Biochemist: The target is the anaerobic ribonucleoside-triphosphate reductase activating protein from a Bacteroidia bacterium: MLKYTSFEIVFQEVPDEVTLAFSISNCPHRCINCHSAYLRDDVGIELTQLVITKLLDKYSGEVSCVCFMGGDANKDDLFDMASFVKQIGLRTAWYSGDNNISDDKFLSVFDYIKVGEYIEKLGGLKQKTTNQRLYKITDMQLEDMTYKFWEHI

The starting nanobody, numbered sequentially along its chain, is: QVQLVESGGGLVQAGGSLRLSCAVSGRIPSRRVMGWFRQAPGKEREFVATIVWRSGYTLYADSVKGRFTISRDTAKNMVFLQMNSLKIEDTALYYCAVGGLYYLLGSDDPDAVLYWGQGTQVTVSS

Here is the predicted structure of the unmutated complex.
């Protein structure tokens, strides 16, 4: 099952979207000097369709996208939840710690996918040196949108 | 302010068909859910079918799956319930309703429905 430790309304993490973002726990990755190492534990609250719909109703009309920050250890549950969000008419985003999109099925349920492990010397998405990429998916095709993080200092 | 006006109820023989309509006055926000509930004498009001206004995503109660179809016409601001293969136990007062996304999941929360219609009676005879 998916568990989350926090949620936020964010404006920059998914370009051109107002996003309800969930910090997903049980992260399987062991990136050196990870800023979110506490998410490696199996902690937090179960992320359910009821949780998502209740929060979306609370922020009705302002949120355009739901982002799952993590979920790599529970990809089948992630796929099902993303499919639900898409069915009710919101865009979907995934911040994965994987270096590649391993299964094309995720292109059918996500409008945005970030890939790339955290490598400290290369930095995160805000650094031009980053190994990380944010893709926008349209009709199963990827568009690299990473430059959007570099348009302003 | 949203007002809901149901029509199309009546008396029908078992095995027959009936089509309910719900005219909606006012603007429906895109994330609202439209639906039908019913209440038989001496029973609690129960979920029948819902449709997400923007996406057209639908859910049905198990008791009506395969027999009932919910639809909407966004241009005419209308919701419909096509009821086929009607059974005596489908006899009830049918309500059109508007709610949020939480309403879609058939929640126990009594505040999930924002607006109710007055209801239209469906009576199925043998």
């Amino acid at each position: 099952m998916l568990k989350y430790t926090s949620f936020e309304i964010v404006f920059q993490e998914v370009p051109d979207e107002v996003t309800l973002a969930f910090s997903i726990s049980n992260c399987p990755h062991r990136c050196i000097n990870c800023h979110s190492a506490y998410l490696r534990d199996d902690v937090g609250i179960e992320l359910t369709q009821l949780v998502i719909t209740k929060l979306l109703d609370k922020y009705s009309g302002e949120v355009s996208c739901v982002c799952f920050m993590g979920g790599d250890a529970n990809k089948d549950d992630l796929f099902d939840m993303a499919s639900f969000v898409k069915q009710i008419g919101l865009r979907t985003a995934w911040y994965s710690g994987d270096n590649n999109i391993s299964d094309d099925k995720f292109l059918s349920v996500f409008d945005y996918i970030k890939v790339g492990e955290y490598i400290e010397k290369l930095g995160g998405l805000k650094q031009k040196t980053t190994n990380q990429r944010l893709y926008k998916i349209t009709d199963m095709q990827l568009e690299d949108m990473t430059y959007k993080f570099w348009e302003h200092i | 302010q949203v007002q809901l006006v149901e029509s199309g109820g009546g008396l029908v023989q078992a095995g027959g068909s009936l089509r309910l309509s719900c005219a909606v006055s006012g603007r429906i926000p895109s994330r609202r859910v439209m639906g039908w509930f019913r209440q038989a004498p001496g029973k609690e009001r129960e979920f029948v079918a819902t449709i997400v206004w923007r996406s057209g995503y639908t859910l049905y109660a198990d008791s009506v799956k395969g027999r009932f179809t919910i639809s909407r016409d966004t241009a005419k601001n209308m919701v419909f319930l096509q009821m086929n293969s009607l059974k005596i136990e489908d006899t009830a007062l049918y309500y059109c309703a508007v709610g949020g996304l939480y309403y879609l999941l058939g929640s126990d929360d009594p505040d999930a429905v924002l607006y109710w219609g007055q209801g239209t009676q469906v009576t199925v005879s043998s």

How does it sit?

Structural biologist: Its CDR3 lies against the target helix running through Gln49 to Asp57. CDR2 meets target Gln87 and Ile88 at the end of another helix, and CDR1 reaches the loop around target Val63. Every structure and outcome here is a computed prediction, plausible but untested by experiment.

Biochemist: In the binder, CDR1's Arg31 hydrogen-bonds to the target's Val63 backbone, Met34 has no steady contact, and CDR3's Leu105 rests on target Gln49, Leu50, Thr53 and Phe84. If we make R31N, M34L and L105V, do we lose predicted affinity?

Structural biologist: No, predicted affinity holds about level, and we keep the starting design. Asn31 rests on target Ser60 instead, Leu34 stays off the target, and the shorter Val105 gives up Thr53. Binder Arg54 now meets target Gly89, so gains and losses may cancel.

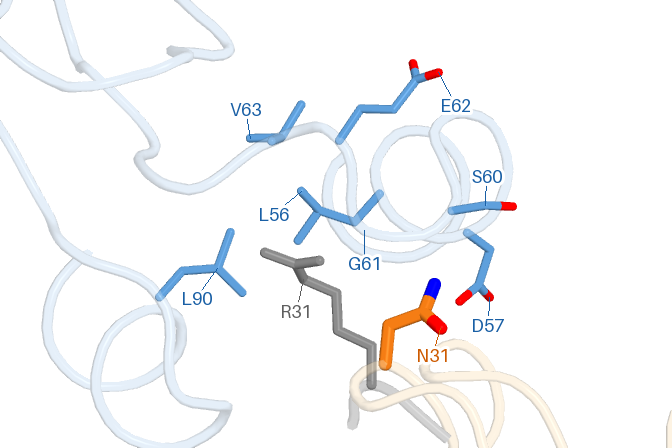
R31N near target Ser60 and Val63, with the old side chain gray, the new one orange and target residues blue. In every panel, a dashed line is a polar contact in that particular model; some don't hold up in repeat predictions, and the text doesn't count them.

Biochemist: In CDR2, Val52 grazes target Ile88, while Ser55 lies against it and hydrogen-bonds to the Gln87 backbone. True or false: with V52F and S55H, plus R31L, the modelled binder no longer binds as well.

Structural biologist: True, it is predicted to bind far less well, and no reliable pose emerges. The rings may crowd CDR2, and leucine lacks arginine's hydrogen-bonding side chain, but we can't separate these effects.

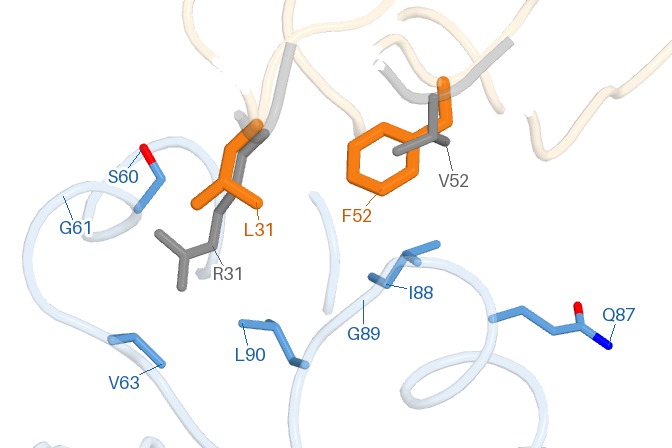
R31L and V52F near target Val63, Gln87 and Ile88.

Biochemist: CDR3's Gly100 only brushes target Asp57. Is a mutant combining G100L with R31N and L105V a stronger binder in the model?

Structural biologist: Yes, it is predicted to be stronger and becomes the best design so far. Leu100 lies against Asp57, while Asn31 hydrogen-bonds to the target's Leu56 backbone and touches Ser60. Val105 again loses Thr53, which binder Tyr102 picks up, and Arg54 meets Gly89. The other two mutations appeared in the neutral mutant, which points tentatively to Leu100.

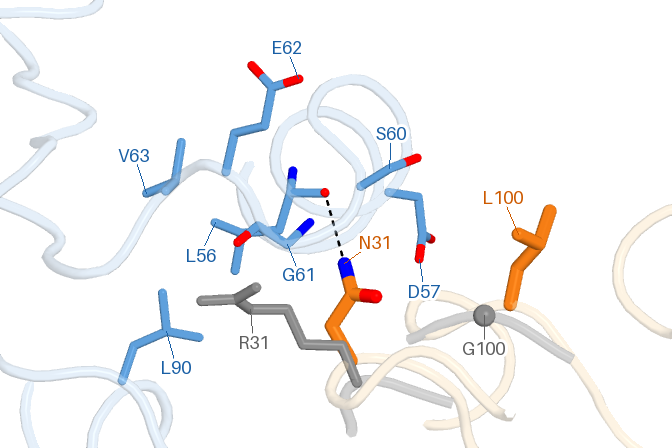
R31N and G100L near target Leu56, Asp57 and Ser60.

Biochemist: CDR3's Leu101 sits on target Thr53 and Leu56, its backbone hydrogen-bonded to Asp57. If we add L101M, does computed affinity drop?

Structural biologist: Yes, computed affinity falls, so leucine stays. Methionine keeps Thr53 and the hydrogen bond but trades Leu56 for Ile88. Leucine's branched shape probably fits this hydrophobic patch better than a flexible chain.

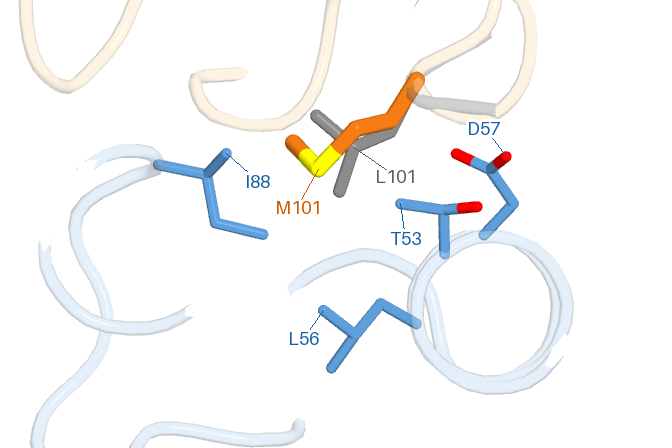
L101M among target Thr53, Leu56, Asp57 and Ile88.

Biochemist: Neither Gly106 nor Pro110 in CDR3 steadily touches the target. True or false: with G106L and P110L, predicted binding falls below the best design so far.

Structural biologist: False, it is predicted to bind far better, and both mutations carry forward. Leu106 settles on target Leu50, Leu110 makes no steady contact, and Val105 loses Phe84. Burying leucine against leucine is a plausible reason, though replacing proline could also reshape the loop.

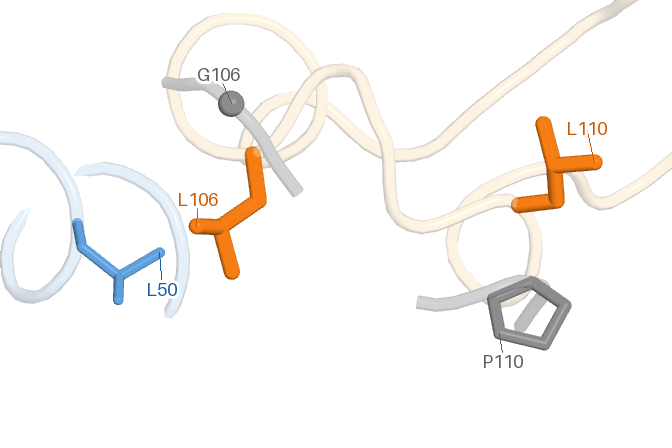
G106L and P110L, with target Leu50.

Biochemist: Gly99, at the base of CDR3, has no lasting target contact either. Is the G99L mutant expected to be a stronger binder?

Structural biologist: Yes, stronger by prediction, making it the best design so far. Leu99 also stays off the target, so contacts don't explain the gain. Replacing flexible glycine may steady the loop.

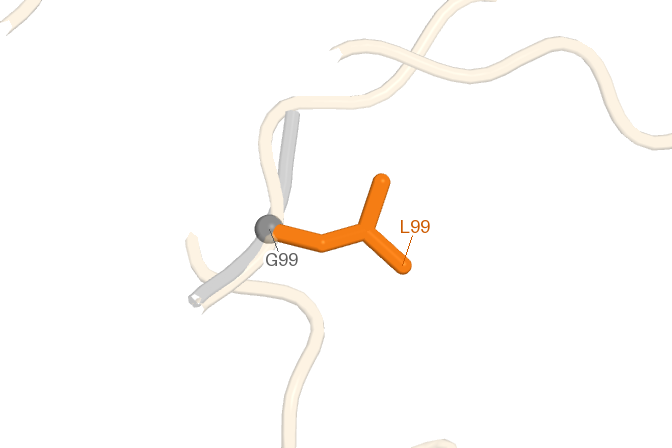
G99L, with no target residue near enough to draw.

Biochemist: Binder Leu101 now also touches target Ile88. Tyr102 lies on target Leu50 and Lys54, its backbone bonded to Asp57, and CDR1's Ser30 has no steady contact. If we make S30G, L101V and Y102K, do we lose modelled affinity?

Structural biologist: Yes, modelled affinity falls sharply, so we drop them. Gly30 stays off the target. Val101 touches Thr53, Asp57 and Ile88 but misses Leu56, Lys102 merely skims the helix, and binder Ser55 loses Ile88. Poorer hydrophobic packing is a likely cause, though no single mutation can be blamed.

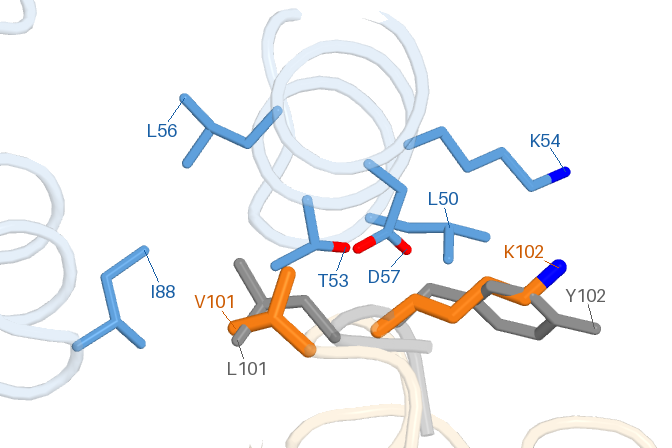
L101V and Y102K near target Leu50, Lys54, Leu56 and Asp57.

Biochemist: CDR1's Pro29 grazes target Ser60. In CDR2, Ser55 bonds to the Gln87 backbone and Tyr57 leans on that residue. True or false: with P29Y, S55M and Y57L, the design is predicted to bind less well.

Structural biologist: True, far less well in the model, so none is kept. Tyr29 gains packing on Ser60, but Met55 loses the hydrogen bond and shifts to Gly89, and Leu57 hardly reaches Gln87. Binder Val52 and Arg54 also lose their contacts with Ile88 and Gly89, suggesting that CDR2 is unseated.

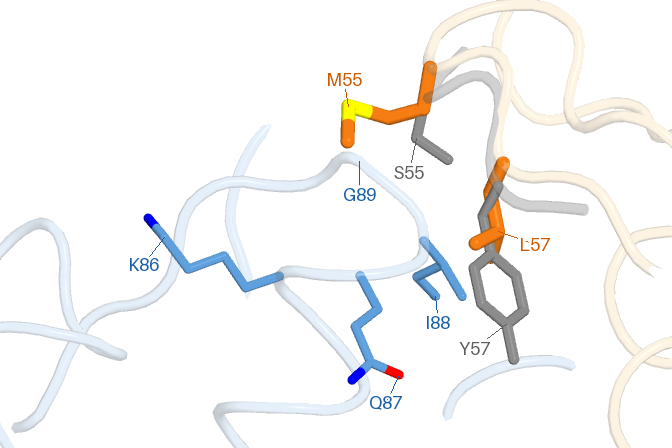
S55M and Y57L near target Gln87, Ile88 and Gly89.

Biochemist: Back to binder Tyr102, which covers target Leu50 and Lys54. Is Y102G a stronger binder by prediction?

Structural biologist: No, it is predicted to be much weaker, and tyrosine stays. The backbone bond to Asp57 survives, but the packing disappears. The ring probably matters because it covers Leu50 and the hydrocarbon stretch of Lys54, which neither glycine nor lysine manages.

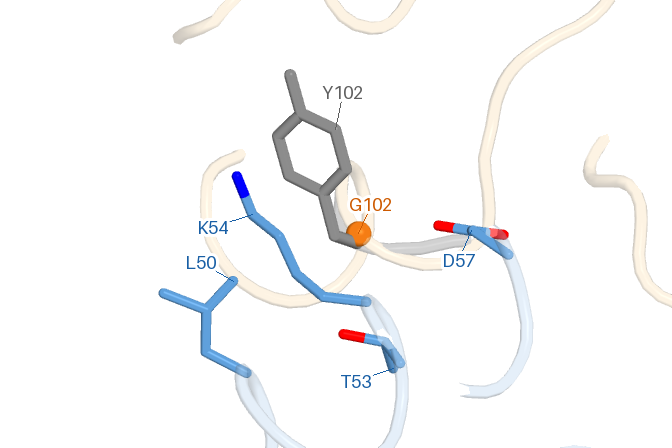
Y102G beside target Leu50, Thr53, Lys54 and Asp57.

Biochemist: Binder Leu100 lies against target Asp57. If we revert it with L100G, do we lose predicted affinity?

Structural biologist: Yes, predicted affinity falls steeply, so we keep leucine. Glycine scarcely reaches Asp57. This isolates Leu100's value: it probably adds contact surface and restrains the neighbouring backbone that bonds to Asp57.

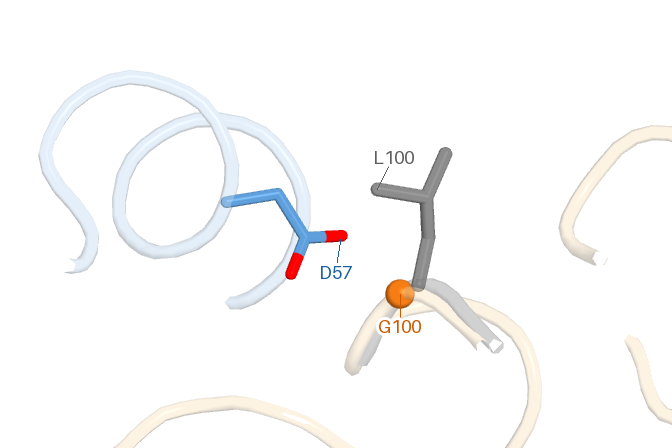
L100G beside target Asp57.

Biochemist: Binder Ser55 touches target Ile88 and bonds to the Gln87 backbone. True or false: with S55T, modelled binding falls short of the best design so far.

Structural biologist: True, it is expected to bind less well, and serine stays. Threonine has a hydroxyl too, yet it loses the bond and only brushes Gln87, Ile88 and Gly89. Even an extra methyl seems too much here, consistent with the histidine and methionine mutants.

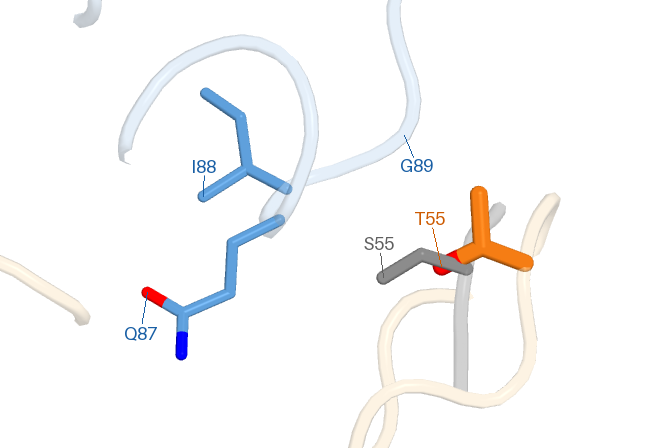
S55T near target Gln87, Ile88 and Gly89.

Biochemist: Binder Tyr57 leans on target Gln87. Is the Y57D mutant a stronger binder in the model?

Structural biologist: No, it is predicted to be weaker and isn't kept. The aspartate still touches Gln87 and even adds a hydrogen bond to it. That may not repay stripping water from a charge and losing the broad ring, which leucine also lacks.

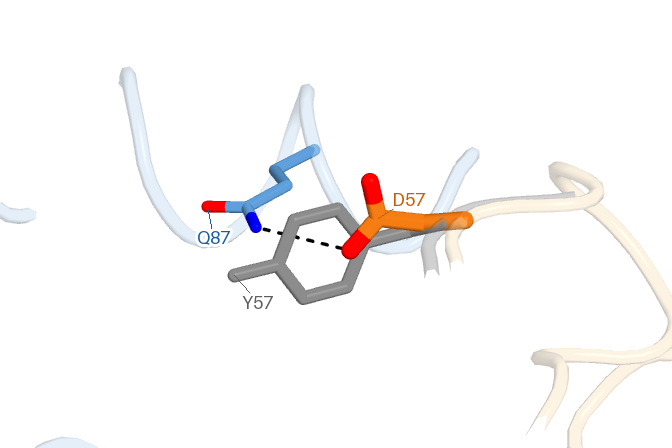
Y57D beside target Gln87.

Biochemist: CDR2's Arg54 touches target Gly89, near the similarly charged Arg91. Tyr102 covers target Leu50 and Lys54, and Val105 meets Gln49 and Leu50. If we make R54Y, Y102K and V105T, does computed affinity suffer?

Structural biologist: Yes, computed affinity drops a long way, so we discard them. Tyr54 removes the charge repulsion but hardly meets Gly89. Lys102 keeps only its backbone bond, Thr105 trades Leu50 for Phe84, and binder Arg32 loses a hydrogen bond to target Ser60. Uncovering Leu50 probably contributes, though the effects are entangled.

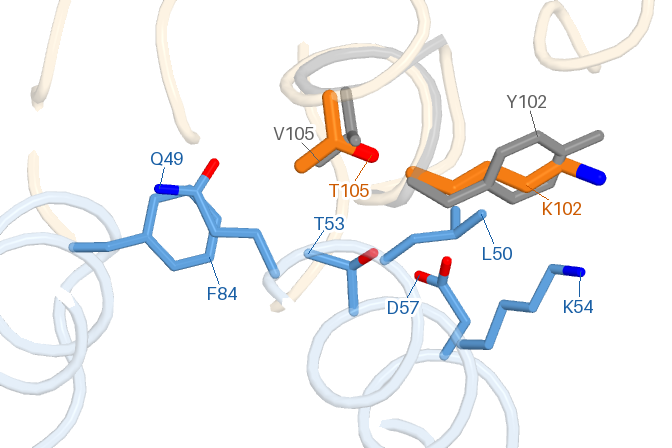
Y102K and V105T near target Gln49, Leu50, Lys54 and Phe84.

Biochemist: Binder Pro29 skims target Ser60, while Leu101 sits on Thr53, Leu56 and Ile88 and bonds to Asp57. True or false: with P29Y and L101P, predicted binding weakens.

Structural biologist: True, it is predicted to bind far less well, with no dependable pose, so neither is kept. Proline has no backbone NH to donate and could distort CDR3, but Tyr29 may share the blame.

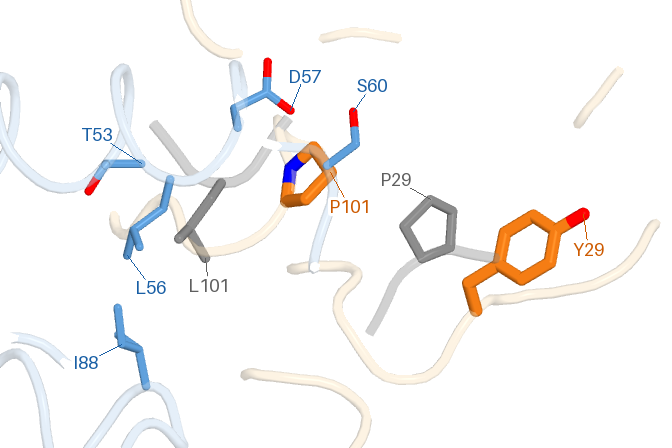
L101P and P29Y near target Leu56, Asp57, Ser60 and Ile88.

Biochemist: Binder Ser30 makes no steady contact. Is S30N predicted to be a stronger binder?

Structural biologist: No, it is predicted to bind about as well, and serine stays. Asparagine also stays off the target, so the swap probably matters little.

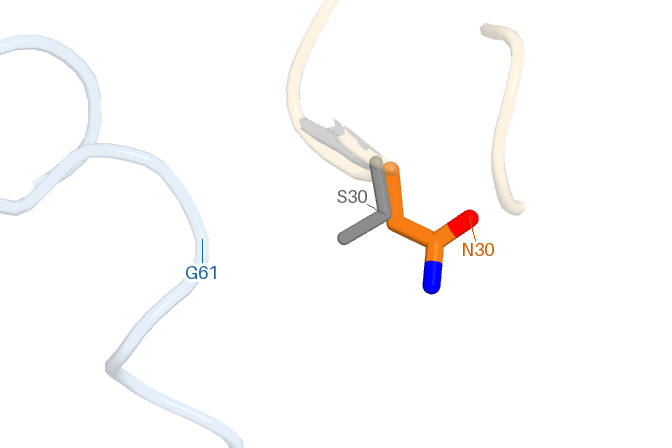
S30N near target Gly61.

Biochemist: Which design is best overall?

Structural biologist: The one carrying R31N, G99L, G100L, L105V, G106L and P110L, predicted to bind far better than the start and with a confidently modelled interface: QVQLVESGGGLVQAGGSLRLSCAVSGRIPSNRVMGWFRQAPGKEREFVATIVWRSGYTLYADSVKGRFTISRDTAKNMVFLQMNSLKIEDTALYYCAVLLLYYLVLSDDLDAVLYWGQGTQVTVSS

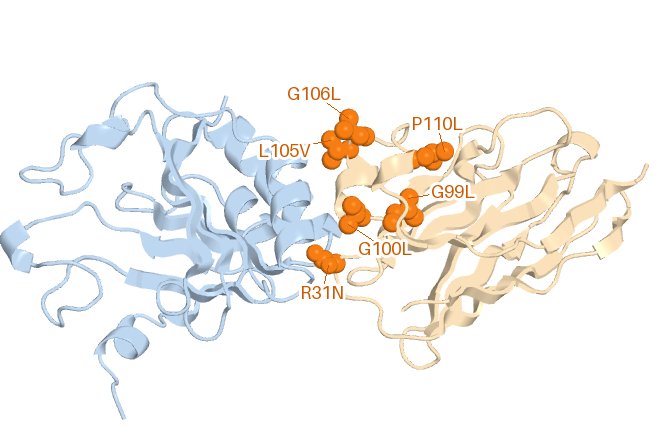
The final complex, with the target pale blue, the binder pale orange and side chains that differ from the start as orange spheres.

Biochemist: So what does this target want from a binder?

Structural biologist: The predictions favor a largely hydrophobic CDR3 along the target's Gln49 to Asp57 helix. That means leucine at 100 against Asp57, leucine at 101 on Thr53, Leu56 and Ile88, and tyrosine at 102 over Leu50 and Lys54, with the backbones of 101 and 102 bonded to Asp57. Binder Val105 and Leu106 further cover Leu50, and Leu99 appears to help indirectly.

At the edges, they favor a small serine at 55 bonded to the target's Gln87 backbone and tyrosine at 57 against Gln87. Binder Asn31 and Arg32 add hydrogen bonds to the target's Leu56 backbone and Ser60, though neither is examined alone.

They disfavor glycine at 100 or 102, methionine at 101, aspartate at 57 and enlarging Ser55. Lysine at 102 and valine or proline at 101 also look risky, although those appear only alongside other mutations.